Interviewer: What surface does the binder cover on our target, the RQC P-site tRNA stabilizing factor from the Terrabacteria group?

Designer: It covers a largely hydrophobic patch of strands and the neighbouring loops, one of them rich in positive charge. All structures and outcomes here are computed, and none has been confirmed by experiment.

Interviewer: The target sequence is: MRLDKFLKVSRLIKRRTVANEVSDTGRVFVNGNPAKPAKQVKEGDVIRIEYANRAVTAKILKVPANNVSVQEAPTLYEIIE

The starting binder, a nanobody, is: EVQLVESGGGLVQPGGSLRLSCAASGFSINTLTTIGWVRRAPGKGEELVARLDRFLDTTSYADSVKGRFTISADISKNTAYLQMNSLRVEDTAVYYCAKFPFTVDPDDNDIDHWGQGTLVTVSS

This is the structural model for those sequences.
């Protein structure tokens, strides 16, 4: 799944335009490396997002085939410090 | 399991104050938590009155309550609050605590868990 789509379906970054902008400006990292919106992500990948002088790091637990419910979205990842 | 339990509702005169509480269990209120208050008056839809985003460290309020209502949280008690001052008859509603899924860019009212609601009646 594309990084930008995973960010949207997991709700880590809800607006696709924000996900694209943050990734294009080098503020999203996959396994420690800056990643573009088209980067393919899989289970076990570690995403770090820098946004508004904050950061959050998440490990991908599941990559869904389609959109998921608001209740299922947080089950797709685990927040790590 | 995530649970939200509201308390502090009741009957109050116009101009009065109430503080609503929302005790959370099944998760910890932390720096990734977004929590808020939604109200529903008879014959009206749902209105998001207050939202606390602890990741961005921001609060937002509906225009109808700005300057009168304050949302806060006490991490040590795992509880969120809504301080309601200068209450008006139109504030009469059932007030629900709501948990929002984590996101870095909150822009809508997706709610993943709701409390049972607490009734606030503002009447002479």
């Amino acid at each position: 799944m594309r990084l930008d789509k995973f960010l949207k379906v997991s709700r880590l970054i809800k607006r696709r335009t924000v996900a694209n902008e943050v990734s294009d400006t080098g503020r999203v990292f996959v396994n420690g490396n800056p990643a573009k919106p088209a980067k393919q992500v899989k289970e076990g990948d570690v995403i770090r997002i820098e946004y508004a002088n904050r950061a959050v790091t998440a490990k991908i637990l599941k990559v869904p085939a389609n959109n998921v419910s608001v209740q299922e979205a947080p089950t797709l990842y685990e927040i790590i410090e | 399991e995530v649970q939200l339990v509201e308390s502090g509702g009741g009957l109050v005169q116009p101009g009065g104050s109430l503080r609503l509480s929302c005790a959370a269990s099944g998760f910890s209120i932390n720096t990734l938590t977004t929590i808020g208050w939604v109200r529903r008056a008879p014959g009206k839809g749902e209105e998001l009155v207050a939202r606390l985003d602890r990741f961005l460290d921001t609060t937002s309020y509906a225009d109808s309550v700005k300057g009168r209502f304050t949302i806060s949280a006490d991490i040590s008690k795992n509880t969120a609050y809504l301080q309601m001052n200068s209450l008006r008859v139109e504030d009469t509603a059932v007030y629900y605590c709501a948990k929002f899924p984590f996101t870095v860019d909150p822009d809508d009212n997706d709610i993943d868990h709701w409390g049972q609601g607490t009734l606030v009646t503002v009447s002479s």

Numbering runs sequentially along each chain, without an antibody scheme. In the binder's CDR1 loop, Leu32 rests against target Ile79. In the model, does L32F tighten or loosen the complex?

Designer: It tightens the modelled complex, and this mutant becomes the running best. Phe32 touches target Val56 as well as Ile79, probably because the ring spans more of the hydrophobic patch. Binder Phe102 also gains target Ile79, and binder Asp110 reaches target Val70.

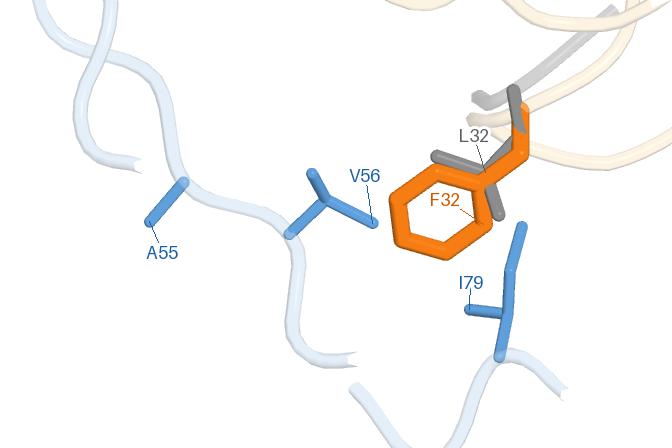
L32F beside target Ala55, Val56 and Ile79, with the old side chain gray, the new one orange and target residues blue. Throughout, dashed lines are the polar contacts of just the one model drawn; the text goes by what most predictions agree on, which may be fewer bonds.

Interviewer: Binder Val104, in CDR3, makes a backbone-to-backbone hydrogen bond with target Leu12 and touches Ile13 and Tyr51. True or false: V104M weakens predicted binding.

Designer: True, it is predicted to be far weaker, with no reliable bound arrangement. Methionine may be too long for the space valine fills.

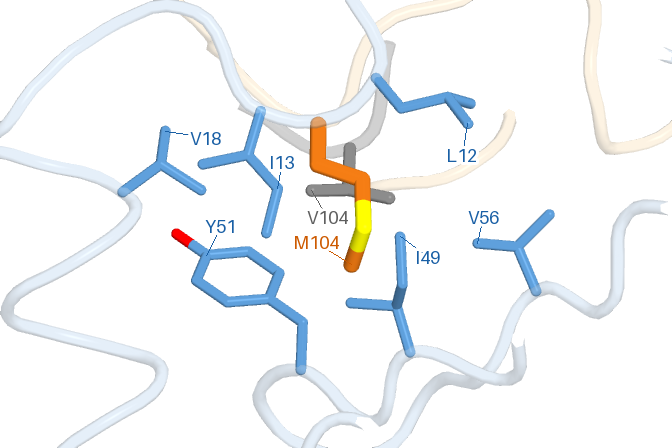
V104M among target Leu12, Ile13, Ile49 and Tyr51.

Interviewer: Binder Phe55, in CDR2, lies against target Arg54 and Ala55, and its backbone hydrogen-bonds to that arginine. Good or bad for binding: F55Y?

Designer: Very bad, in the prediction. The binder can no longer be placed with confidence. Tyrosine adds only a hydroxyl, so the site may lack room or a partner for that group.

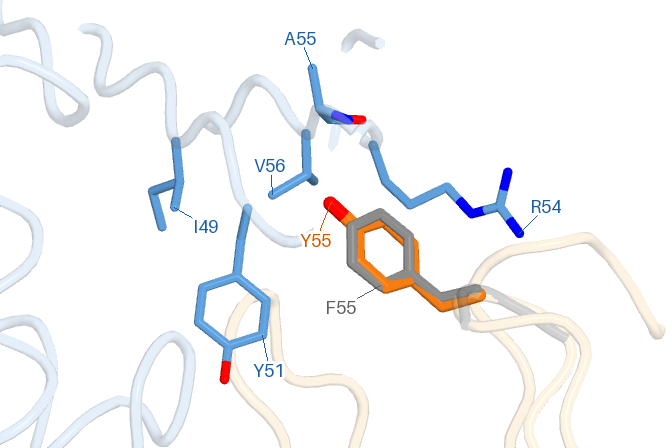
F55Y overlaid on the earlier pose, near target Tyr51, Arg54 and Ala55.

Interviewer: Binder Phe32 covers target Val56 and Ile79. Would F32R strengthen the grip?

Designer: No, the predicted grip weakens sharply, and no convincing complex forms. Arginine likely brings a charge to a surface that suits leucine and, better still, phenylalanine.

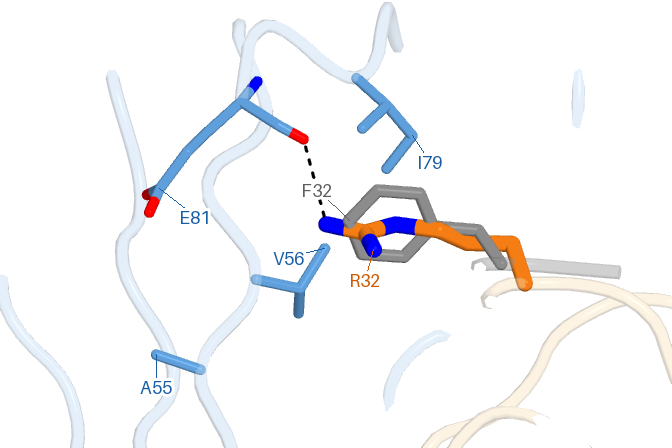
F32R with target Val56, Ile79 and Glu81.

Interviewer: Binder Leu56, in CDR2, touches target Tyr51. Does L56Y tighten or loosen the modelled complex?

Designer: It tightens it in the model, so L56Y joins L32F in the running best. Tyr56 lies against target Ala52 and Arg54 instead, with a backbone hydrogen bond to the arginine, while binder Val104 gains target Ile49. The flat ring may give the arginine a broader surface to rest on.

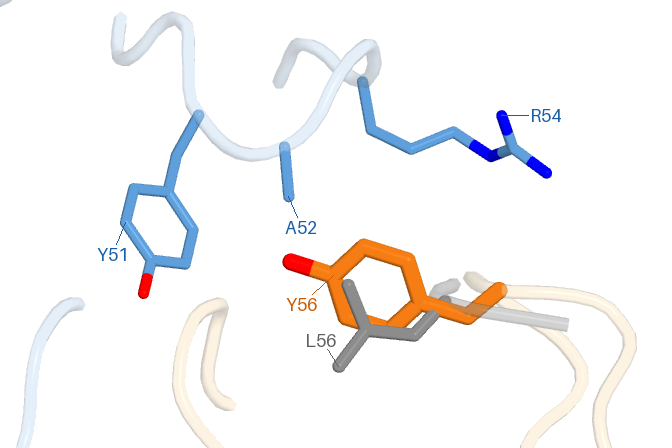
L56Y beside target Tyr51, Ala52 and Arg54.

Interviewer: Binder Val104 now meets target Ile13, Ile49 and Tyr51, and still bonds to Leu12. True or false: V104A makes a weaker binder.

Designer: True, much weaker by prediction, with no dependable placement. Alanine probably leaves a gap. Taken with methionine, this suggests a pocket sized for valine.

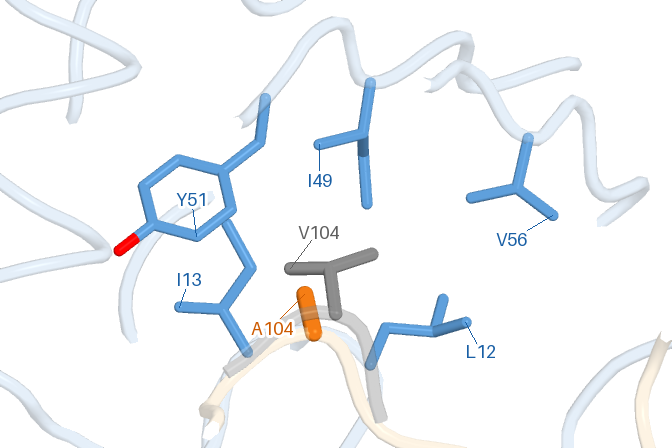
V104A overlaid on the earlier pose, among target Leu12, Ile13, Ile49 and Tyr51.

Interviewer: Binder Tyr56 contacts target Ala52 and Arg54. Is Y56R good or bad for binding?

Designer: Very bad, as computed. The backbone bond to target Arg54 survives, but the packing goes, and binder Phe55 loses target Ala55. Repulsion between the two arginines is a plausible cause.

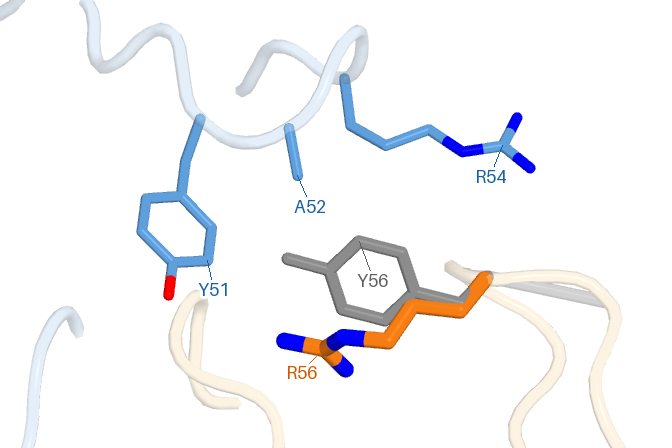
Y56R near target Tyr51, Ala52 and Arg54.

Interviewer: Binder Thr103, in CDR3, hydrogen-bonds to the backbone of target Arg11 and Leu12 and touches Lys14. Would T103K strengthen the hold?

Designer: No, the expected hold is far weaker, and the binder's position becomes uncertain. Lysine is probably too long for those bonds, and it adds positive charge beside a positive loop.

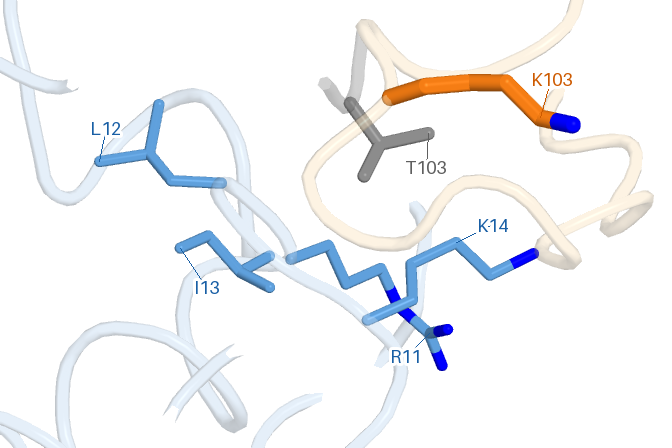
T103K overlaid on the earlier pose, beside target Arg11, Leu12 and Lys14.

Interviewer: Back to binder Phe55, on target Arg54 and Ala55. Does F55V tighten or loosen the complex?

Designer: It greatly loosens the computed complex, leaving no trustworthy pose. Valine is hydrophobic too, but presumably lacks the ring's reach.

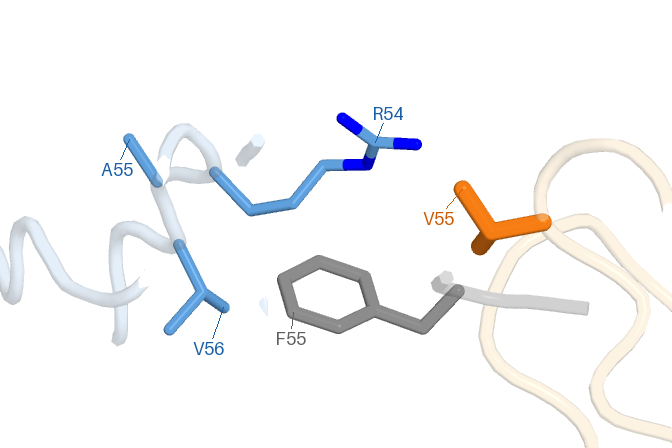
F55V overlaid on the earlier pose, with target Arg54, Ala55 and Val56.

Interviewer: That same binder phenylalanine sits against positively charged target Arg54. True or false: F55E weakens binding.

Designer: True, predicted binding falls steeply, and no clear arrangement emerges. Glutamate could in principle pair with arginine, but the position seems to need a nonpolar ring.

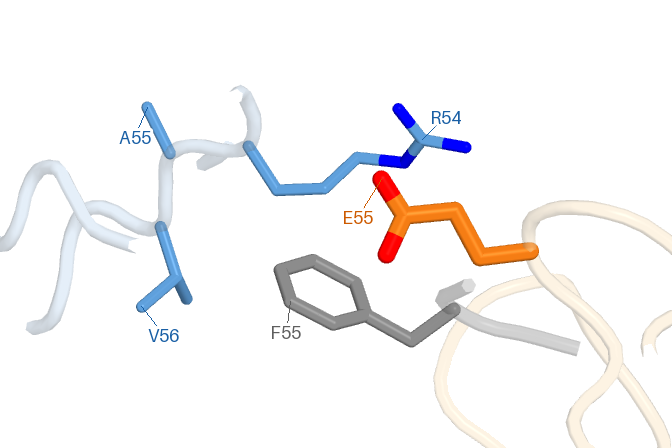
F55E overlaid on the earlier pose, with target Arg54, Ala55 and Val56.

Interviewer: Binder Phe102, in CDR3, nestles against target Leu12, Val56 and Ile79. Good or bad: F102M?

Designer: Very bad for modelled binding, with no settled pose. A flexible methionine may not bridge those side chains as a broad, rigid ring does.

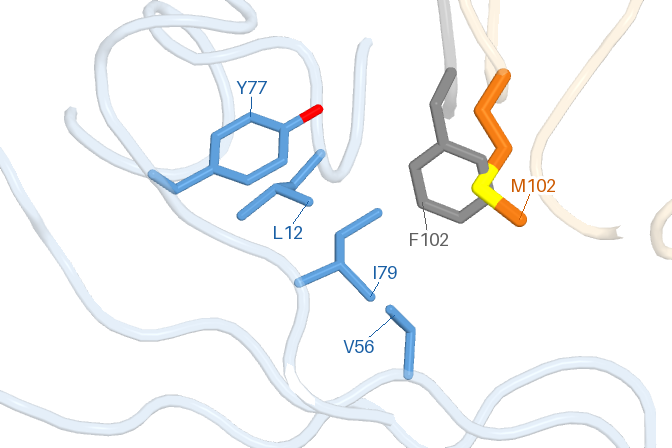
F102M overlaid on the earlier pose, among target Leu12, Val56, Tyr77 and Ile79.

Interviewer: Return to binder Thr103, bonded to the target backbone at Arg11 and Leu12. Would T103S strengthen the grip?

Designer: No, predicted binding stays roughly where it is, so the running best keeps threonine. Ser103 loses the bond to target Leu12 but retains the Arg11 bond and the Lys14 contact. A small side chain with a hydroxyl appears to be enough.

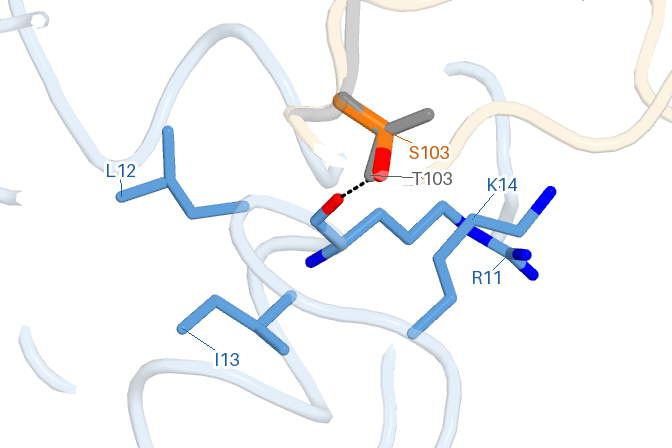
T103S beside target Arg11, Leu12 and Lys14.

Interviewer: Binder Asp112, in CDR3, touches target Val70 and Gln71, with a backbone hydrogen bond to the latter. Does D112S tighten or loosen the complex?

Designer: It tightens the predicted complex, and the change enters the running best. Ser112 keeps that bond and the Val70 contact, though it no longer packs against Gln71. Binder Phe55 gains target Val56, while binder Phe32 and Asp110 lose target Glu81 and Val70, respectively. These mixed shifts don't clearly explain the gain.

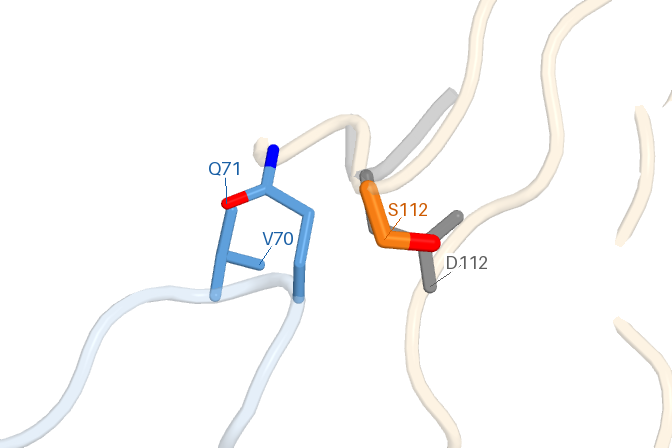
D112S beside target Val70 and Gln71.

Interviewer: Binder Phe102 still sits on target Leu12, Val56 and Ile79. True or false: F102Q makes a weaker binder.

Designer: True, far weaker in the model, which finds no credible complex. A polar amide likely suits this greasy patch poorly and, like methionine, lacks the ring's shape.

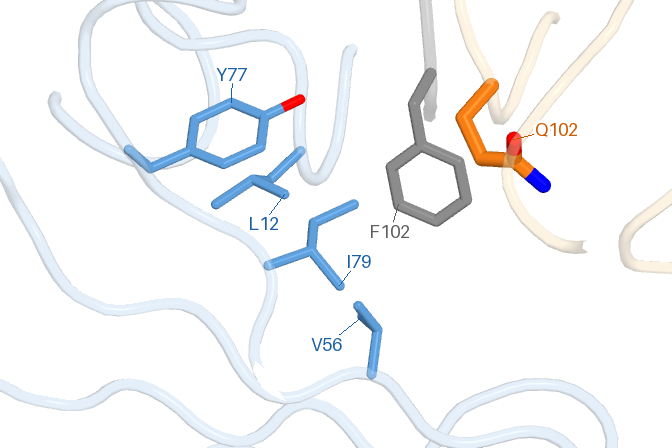
F102Q overlaid on the earlier pose, among target Leu12, Val56, Tyr77 and Ile79.

Interviewer: Binder Asp108, in CDR3, has no consistent contact with the target. Good or bad for binding: D108S?

Designer: Very bad, by prediction, and the pose becomes unreliable. Direct contacts don't explain it. The aspartate might support the loop's shape or complement the target's positive charge from a distance.

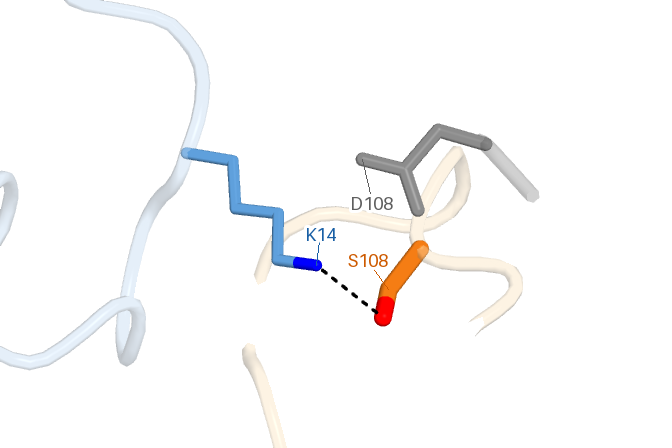
D108S with target Lys14.

Interviewer: In the running best, binder Phe55 now touches target Val56 as well as Arg54 and Ala55. Would F55V strengthen the grip in this setting?

Designer: No, the computed grip is again much weaker, without a well-defined pose. Valine still seems too small to replace the ring.

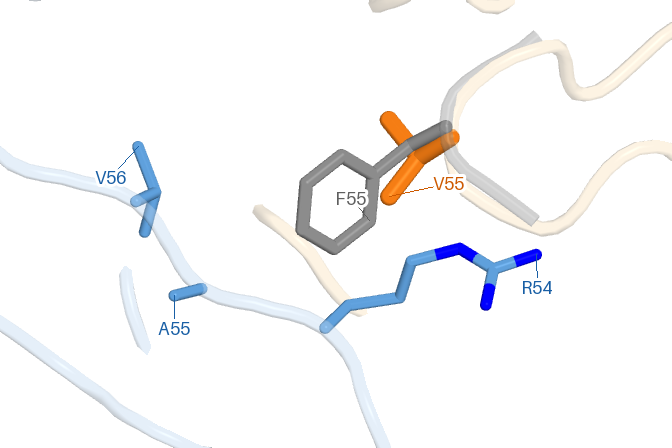
F55V overlaid on the earlier pose, near target Arg54, Ala55 and Val56.

Interviewer: Binder Asp57, in CDR2, forms a salt bridge with target Arg54. Does D57F tighten or loosen the complex?

Designer: It loosens the modelled complex considerably. Phe57 only grazes the arginine, and binder Ser112 loses target Val70. The missing charge pair is the likely cost.

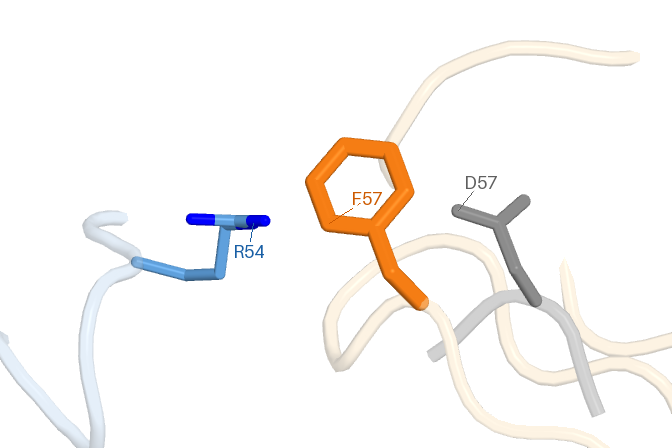
D57F beside target Arg54.

Interviewer: Which mutant is best overall?

Designer: The one carrying L32F, L56Y and D112S. It is predicted to bind far better than the start, though confidence in its interface is moderate. Its sequence is: EVQLVESGGGLVQPGGSLRLSCAASGFSINTFTTIGWVRRAPGKGEELVARLDRFYDTTSYADSVKGRFTISADISKNTAYLQMNSLRVEDTAVYYCAKFPFTVDPDDNDISHWGQGTLVTVSS

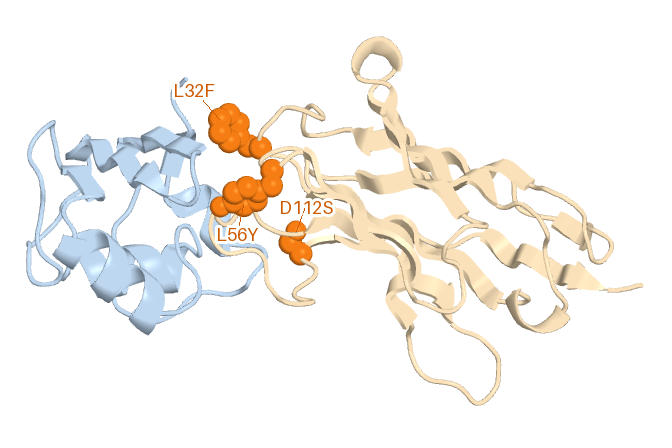
The whole final complex, with the target pale blue, the binder pale orange and the side chains changed by L32F, L56Y and D112S as orange spheres.

Interviewer: What does this target want from a binder?

Designer: The predictions favor phenylalanines at binder positions 32, 55 and 102, gathered around target Val56. Target Arg54 is best met by a tyrosine at binder position 56 and an aspartate at 57.

Along the target's positive loop, from Arg11 to Arg15, they favor a small hydroxyl side chain at binder position 103 and a snug valine at 104. Binder Asp105 and Asp110 supply salt bridges there, though no mutant tests them. Elsewhere in the binder, serine is preferred to aspartate at 112, while Asp108 is worth keeping despite its lack of steady contact.

The predictions argue against putting charged or polar groups on the hydrophobic patch, placing positive side chains beside the target's arginines, and assuming that one hydrophobic side chain can replace another of a different shape.